# Fitting a helical minibinder to a DUF59 protein

How can a helix cover a surface where greasy side chains lie beside charged and hydrogen-bonding ones? Burying nonpolar groups is generally favorable, but a polar group that loses its water needs a new partner. This site on a DUF59 domain-containing protein from Xanthomonadaceae poses that problem across strands, loops and a helix.

Target sequence: MDQDHYCREVAAVLDSRAEQIADRLQATLKRLPRETKEVTVGVHVDQDGEGFLTVRIHLSGPNLYVLNQSISETAELLGTVMTPDGFKPPLPVMSPGEDTFSVSDALADCAIQWLHSRWSLLRPPMISVPISIASMGGYGSIGQIRLSSFGT

Starting binder, 75 residues: SERYYKFRKYISFFEFLIYKLKKAIKNKSGKKEIEEIIQELKDFIQFIFKTDPNFNPDDFKIDIEKFLYYLKKAA

Predicted complex (target, then binder):
């Protein structure tokens, strides 16, 4: 399949998990530690293009490890799980040598674009610090999208 | 699989710290800010090895060469 088809299939899979993503996003943003200076919705993909995707909220502020442990129960909005039936959610899989594009880069961009385009439908609470969606690990061409943390 | 979930949190946080370091270098942040991020990285690596001495970054396809390059460039 080409990249556009791949991204449509990824978006369909993410749409099927939107309620879970929204619930965890809301739970996390409602309980940010007071010391939080910035929120990043991190998109993590595997370097081999095997369809591993993790979407995790990270906090910037003092004592980064301790700060982020405070949200660890809900911070993972989505994460690929290996099961006997394959990966869950079942992101599209490309055979080695079958793809004509970078699967890791496409997955990262597709996930960022999906989060951005669906942001209001995820019903995040208003927060008083900057929030962005960003590629972790350097994959994709988008890199980062800043979101409005206040209706301005 | 349980090992995968346990270390996914470590790898995700590690990648976040690298992201912050790369952003700080790109934005030409002050040397103190970059040094603070490097210190957080060192502390976290020490924590991982103290807590999970069998941790192997290669099990999670992390690019160690990129990591060392950014640490060296920031120092």
């Amino acid at each position: 399949m080409d990249q556009d088809h791949y991204c449509r299939e990824v978006a369909a899979v993410l749409d099927s998990r939107a309620e879970q993503i929204a619930d965890r996003l809301q739970a996390t943003l409602k309980r940010l530690p007071r010391e939080t200076k910035e929120v990043t919705v991190g998109v993590h993909v595997d370097q081999d293009g095997e369809g591993f995707l993790t979407v995790r909220i990270h906090l910037s502020g003092p004592n980064l490890y301790v700060l982020n442990q405070s949200i660890s129960e809900t911070a993972e909005l989505l994460g690929t799980v290996m099961t006997p039936d394959g990966f869950k959610p079942p992101l599209p899989v490309m055979s080695p040598g079958e793809d004509t594009f970078s699967v890791s880069d496409a997955l990262a961009d597709c996930a960022i674009q999906w989060l951005h385009s669906r942001w209001s439908l995820l019903r995040p609470p208003m927060i008083s610090v900057p929030i962005s969606i960003a590629s972790m690990g350097g994959y994709g061409s988008i890199g980062q999208i800043r979101l409005s943390s206040f209706g301005t | 699989s349980e090992r995968y979930y346990k270390f996914r949190k470590y790898i995700s946080f590690f990648e976040f710290l690298i992201y912050k370091l790369k952003k700080a270098i790109k934005n030409k942040s002050g040397k103190k800010e970059i040094e603070e991020i490097i210190q957080e990285l060192k502390d976290f690596i020490q924590f991982i090895f103290k807590t999970d001495p069998n941790f192997n970054p290669d099990d999670f396809k992390i690019d160690i060469e990129k990591f060392l390059y950014y640490l060296k460039k920031a120092a």

All structures and binding effects here are computed predictions, with no experimental measurements behind them. Every change is in the binder, and each mutant is built from and compared with the best design so far.

## The edges of the interface

What does K23R do in the binder's first helix? Predicted binding is about the same. Lysine hydrogen-bonds to target Q144, whereas arginine forms a salt bridge with target E38. One polar contact seems to replace another of similar worth, and K23 stays.

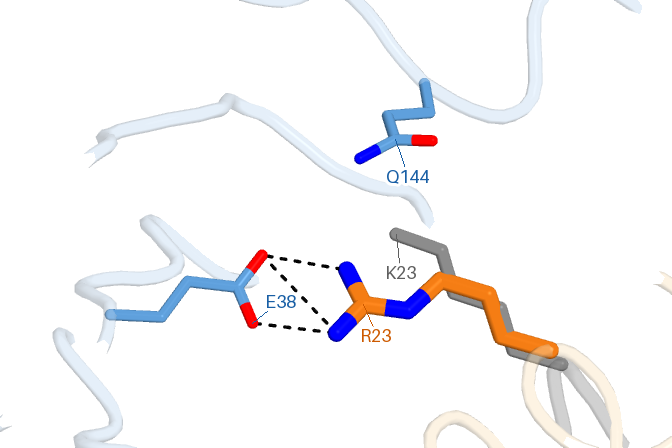
K23R near target E38 and Q144, with the old side chain in gray, the new one in orange and target residues in blue. Each close-up shows one of several predicted models, with close polar atoms joined by dashes; the text follows the consensus of the predictions, so the two can differ.

How does I37L+E40N fare in the second helix? It is expected to make little difference and is not kept. Position 37 goes from no steady contact to grazing target L64. E40 rests against target N63 and L64 and hydrogen-bonds to the L64 backbone, while N40 only brushes L64.

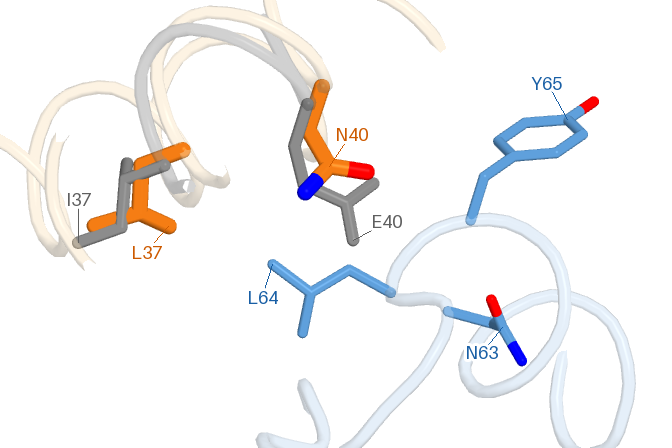
I37L+E40N beside target N63, L64 and Y65.

What happens with the larger ring of Y19W? Predicted binding holds level, so tyrosine remains. Both rings lie against target A134 and M136, and tryptophan also reaches target T40 without apparent benefit.

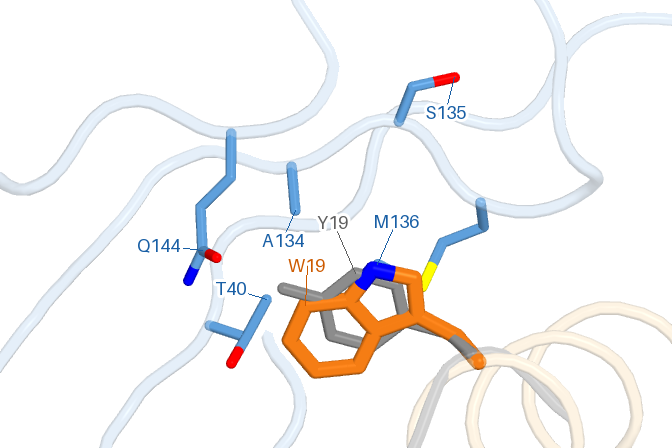
Y19W with target T40, A134 and M136.

Does F47H alter the result? No real effect on binding is expected, and the mutant is set aside. Phenylalanine packs against target Y65, while histidine hydrogen-bonds to it, apparently an even trade.

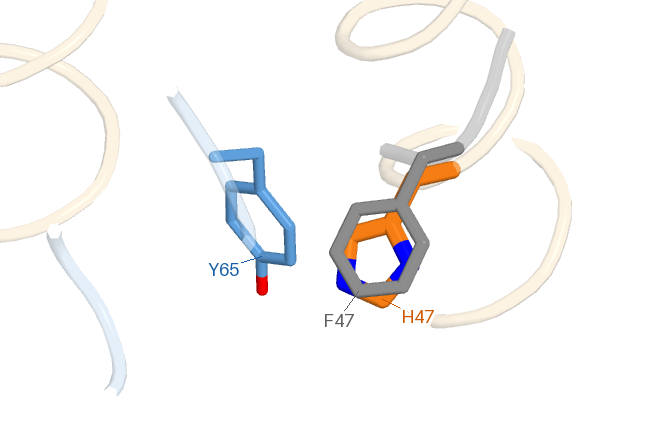
F47H next to target Y65.

What about F47N at the same position? Predicted binding is stronger, and this becomes the best design so far. Asparagine still sits against target Y65. Elsewhere, binder Y5, R8 and F16 gain contacts with target M82, F52 and L64, respectively, while binder L17, K23 and K61 lose contacts. A small polar group may suit this spot better than a ring, though the local contacts alone do not explain the gain.

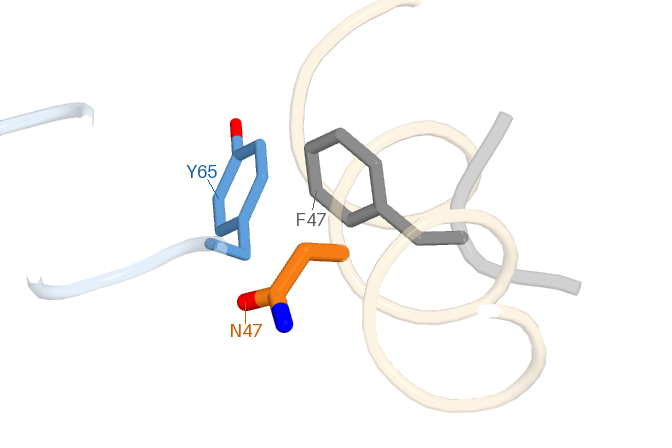
F47N next to target Y65.

## The strand face around target H44 and M136

With N47 in place, what does E15S do? It is expected to hurt binding and is dropped. Glutamate hydrogen-bonds to target H44, but serine only skims H44 and M136, and binder F16 loses its contact with target M136. Serine is probably too short to make the same bond.

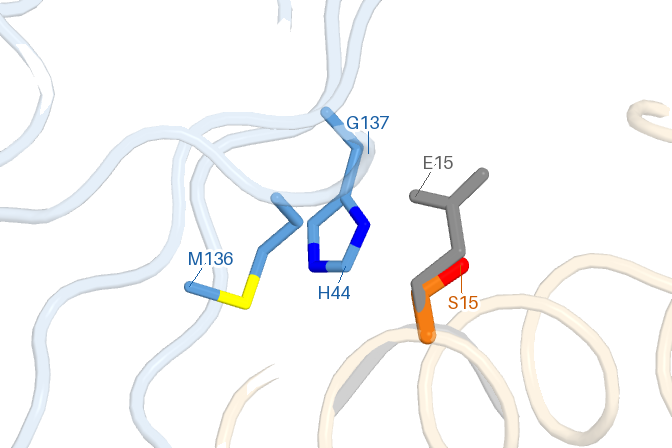
E15S with target H44, M136 and G137.

How does the more hydrophobic pair E15I+Y19F compare? Predicted binding is weaker, and neither change is kept. Isoleucine packs against target H44 and M136 but cannot replace the hydrogen bond to H44. F19 retains tyrosine's contacts with target A134 and M136. The missing bond is a plausible cause, although this mutant cannot separate the changes.

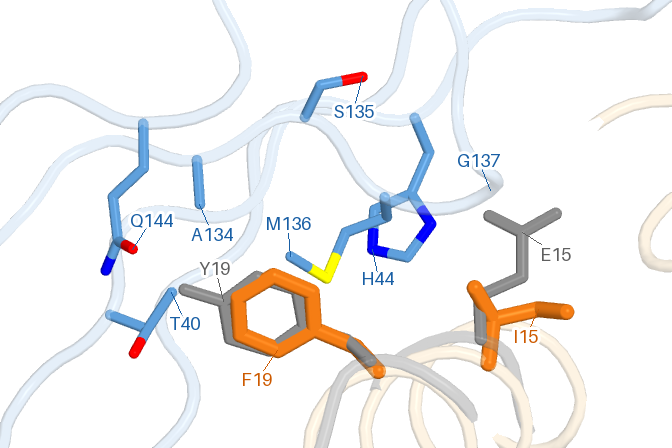
E15I+Y19F with target H44, A134 and M136.

## Around the target helix at L64 and Y65

What follows from F13V+N47W? The pair is expected to hurt binding and is discarded. F13 lies against target L64, Y65 and N68, whereas valine finds no steady partner. W47 touches target Y65, as asparagine does. Binder K20 and E40 also lose hydrogen bonds to target S60 and the L64 backbone. Lost packing at 13, added bulk at 47, or both could be responsible.

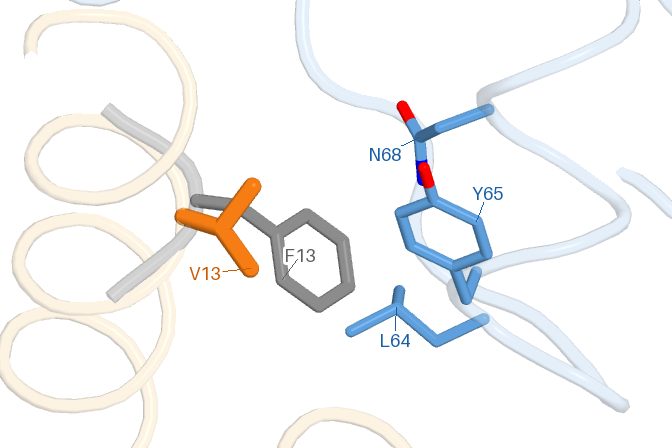
F13V with target L64, Y65 and N68.

What follows from L17Y+E40N? The pair is expected to help binding, and both changes join N47 in the best design so far. Leucine only grazes target L64, while tyrosine packs against it. N40 keeps glutamate's packing and backbone hydrogen bond at target L64 but gives up N63.

The first helix also adjusts: binder K9 meets target R56, binder S12 hydrogen-bonds to that arginine, and binder F13 trades target L64 and Y65 for H58. Fuller coverage of L64 by tyrosine is a reasonable explanation, but neither change is tested alone.

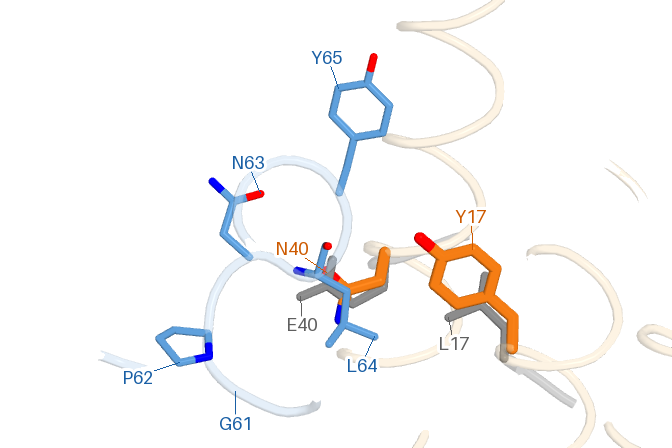
L17Y+E40N beside target N63, L64 and Y65.

## The first helix along the target's strands and loops

What does Y19F do on its own? Predicted binding is essentially unchanged, and Y19 stays. Either ring covers target A134 and M136, so the hydroxyl appears dispensable. This points toward E15I as the cause of the earlier E15I+Y19F result, although the surrounding design now differs.

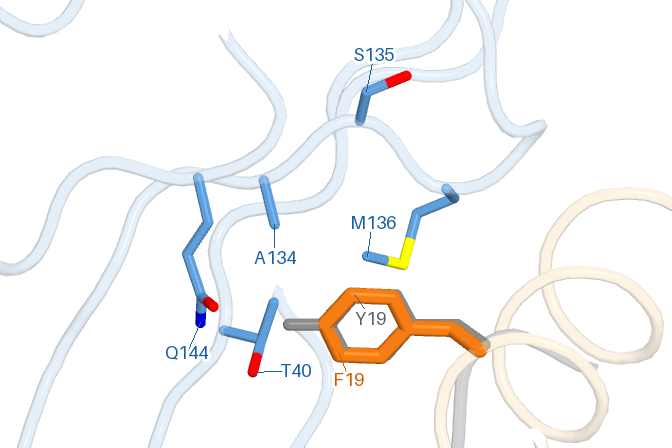
Y19F with target A134 and M136.

How does S12L+N47H fare? Predicted binding is much weaker, and the mutant is dropped. Leucine keeps serine's contact with target H44 and adds T54, but loses the hydrogen bond to target R56. H47 only brushes target Y65, where asparagine packs. A bulky nonpolar group beside the arginine may be costly, though the change at 47 could contribute too.

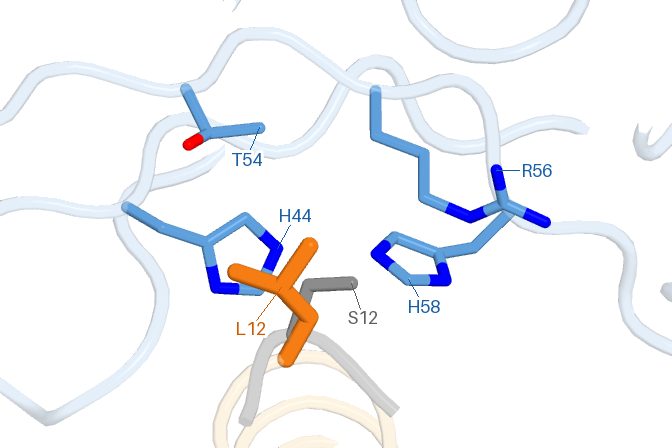
S12L among target H44, T54, R56 and H58.

What is the effect of removing a charge with K20L? Binding is expected to stay much the same, and lysine is retained. K20 hydrogen-bonds to target S60 and rests on L64, while leucine makes only glancing contact with either. Evidently, not every modelled hydrogen bond carries much weight.

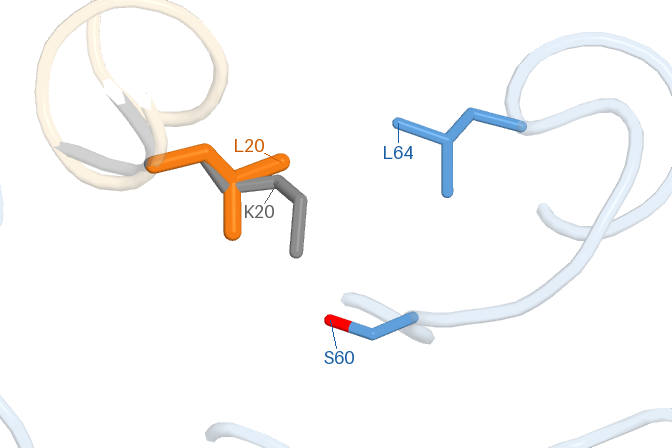
K20L near target S60 and L64.

What happens with S12L+E15S? This pair is expected to hurt binding badly and is not kept. L12 lies against target H44 and T54, and S15 against target M136, but the hydrogen bonds to target R56 and H44 are gone. E15S alone costs less in an earlier design, which suggests that S12L adds its own penalty.

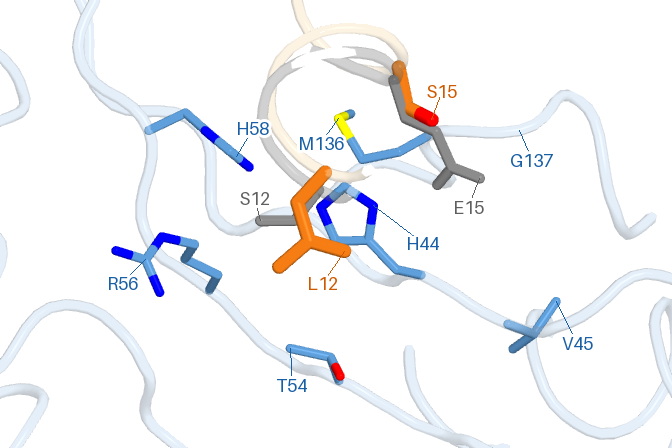
S12L+E15S with target H44, T54, R56 and M136.

How does the binder respond to E15H+F16H? Predicted binding is far weaker, and the binder adopts a different pose. E15 contacts target H44 and M136, whereas H15 lies against target Q47. F16 packs among target H58, L59 and M136, whereas H16 has no lasting contact. Losing a hydrophobic anchor and a neighboring hydrogen bond may unseat the helix. Neither change is carried forward.

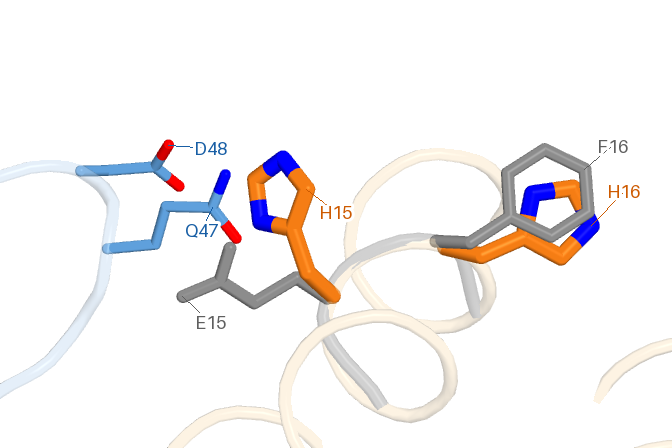
E15H+F16H near target Q47 and D48, with the old binder laid onto the new pose.

What does an aromatic ring do in E15Y? It is expected to hurt binding greatly, so glutamate stays. Tyrosine only skims target H44 and M136, giving up glutamate's hydrogen bond and packing. Binder R8 also loses its packing against target E76 and G79. The ring may fit poorly enough to disturb contacts farther along the helix.

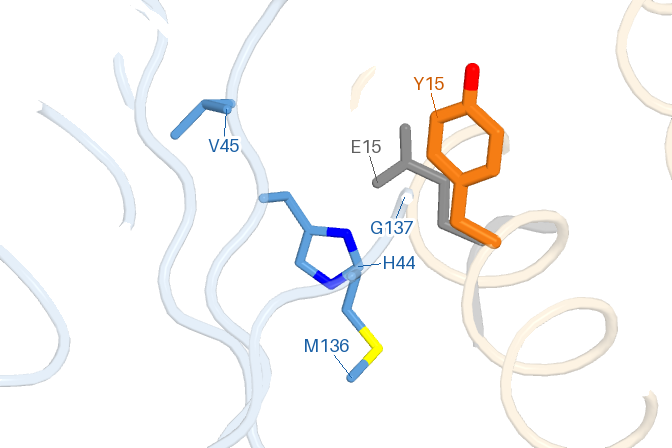
E15Y with target H44, V45, M136 and G137.

What comes of adding negative charge with F13D+K66E? Predicted binding is much weaker, and the pair is set aside. F13 packs against target H58 and N68, but aspartate merely grazes target R56 and H58, forming no salt bridge. In the third helix, K66 lightly touches target G137, while E66 has no steady contact. Lost aromatic packing seems the likelier cause, although the charge reversal cannot be excluded.

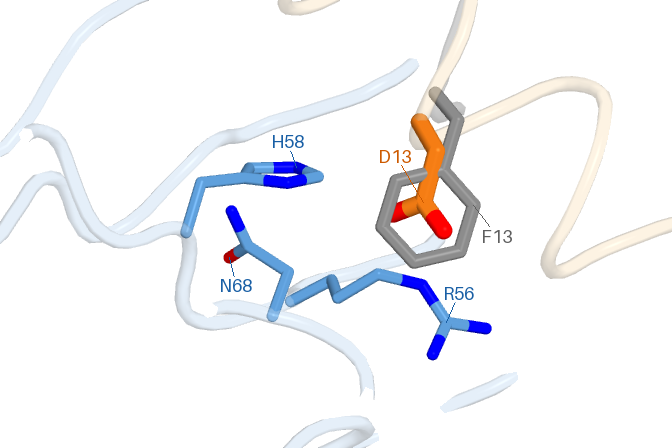
F13D with target R56, H58 and N68.

How does Y5W+K9Y fare near the binder's N terminus? It is expected to hurt binding severely and is not adopted. Y5 sits against target F52, M82 and F87, while tryptophan meets target V81 instead. Y9 hydrogen-bonds to target Q69 in place of lysine's packing on R56. Binder S1 and Y4 lose contacts too, suggesting that the larger side chains together displace this end of the helix.

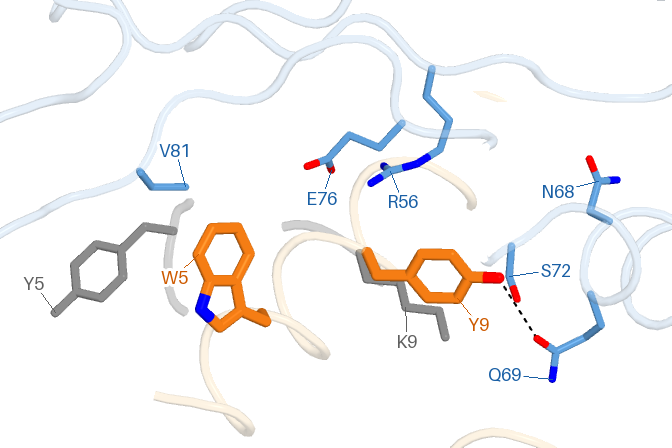
Y5W+K9Y near target R56, Q69 and V81, with the old binder laid onto the new pose.

## The whole interface

The best design overall carries L17Y+E40N+F47N. Its predicted binding is far stronger than that of the starting design, and its interface is modelled with confidence.

Final sequence: SERYYKFRKYISFFEFYIYKLKKAIKNKSGKKEIEEIIQNLKDFIQNIFKTDPNFNPDDFKIDIEKFLYYLKKAA

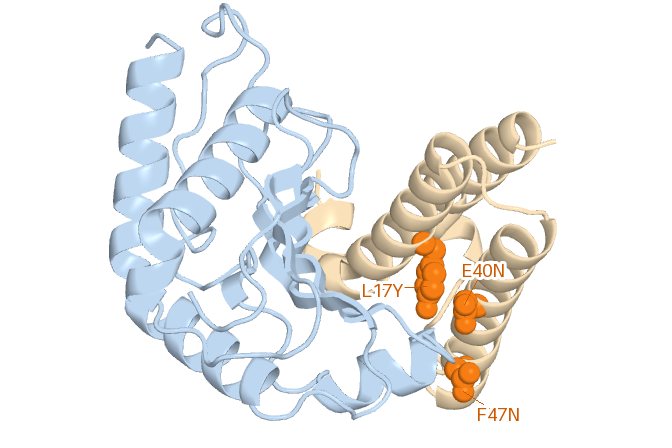
The final complex, with the target in pale blue, the binder in pale orange and side chains that differ from the start as orange spheres.

The predictions favor a first helix that combines aromatic packing with well-placed polar groups. Binder Y5 covers target F52, M82 and F87; binder F13 meets target H58 and N68; and binder F16 meets target H58, L59 and M136. These rings appear worth keeping, though each is tested only alongside another change. Among them, a small hydrogen-bonding serine at 12 suits target R56, and glutamate at 15 suits target H44, the latter supported by single changes.

Beside target L64, the predictions favor binder Y17 together with N40, and beside target Y65 they favor a small amide at 47 over a ring. Binder positions 19, 20 and 23 tolerate the replacements tried, with no predicted gain. The changes to avoid are those associated with weaker predicted binding: replacing glutamate at 15, adding nonpolar bulk at 12, putting small or polar side chains in place of the phenylalanines at 13 and 16, and enlarging 5 and 9 together.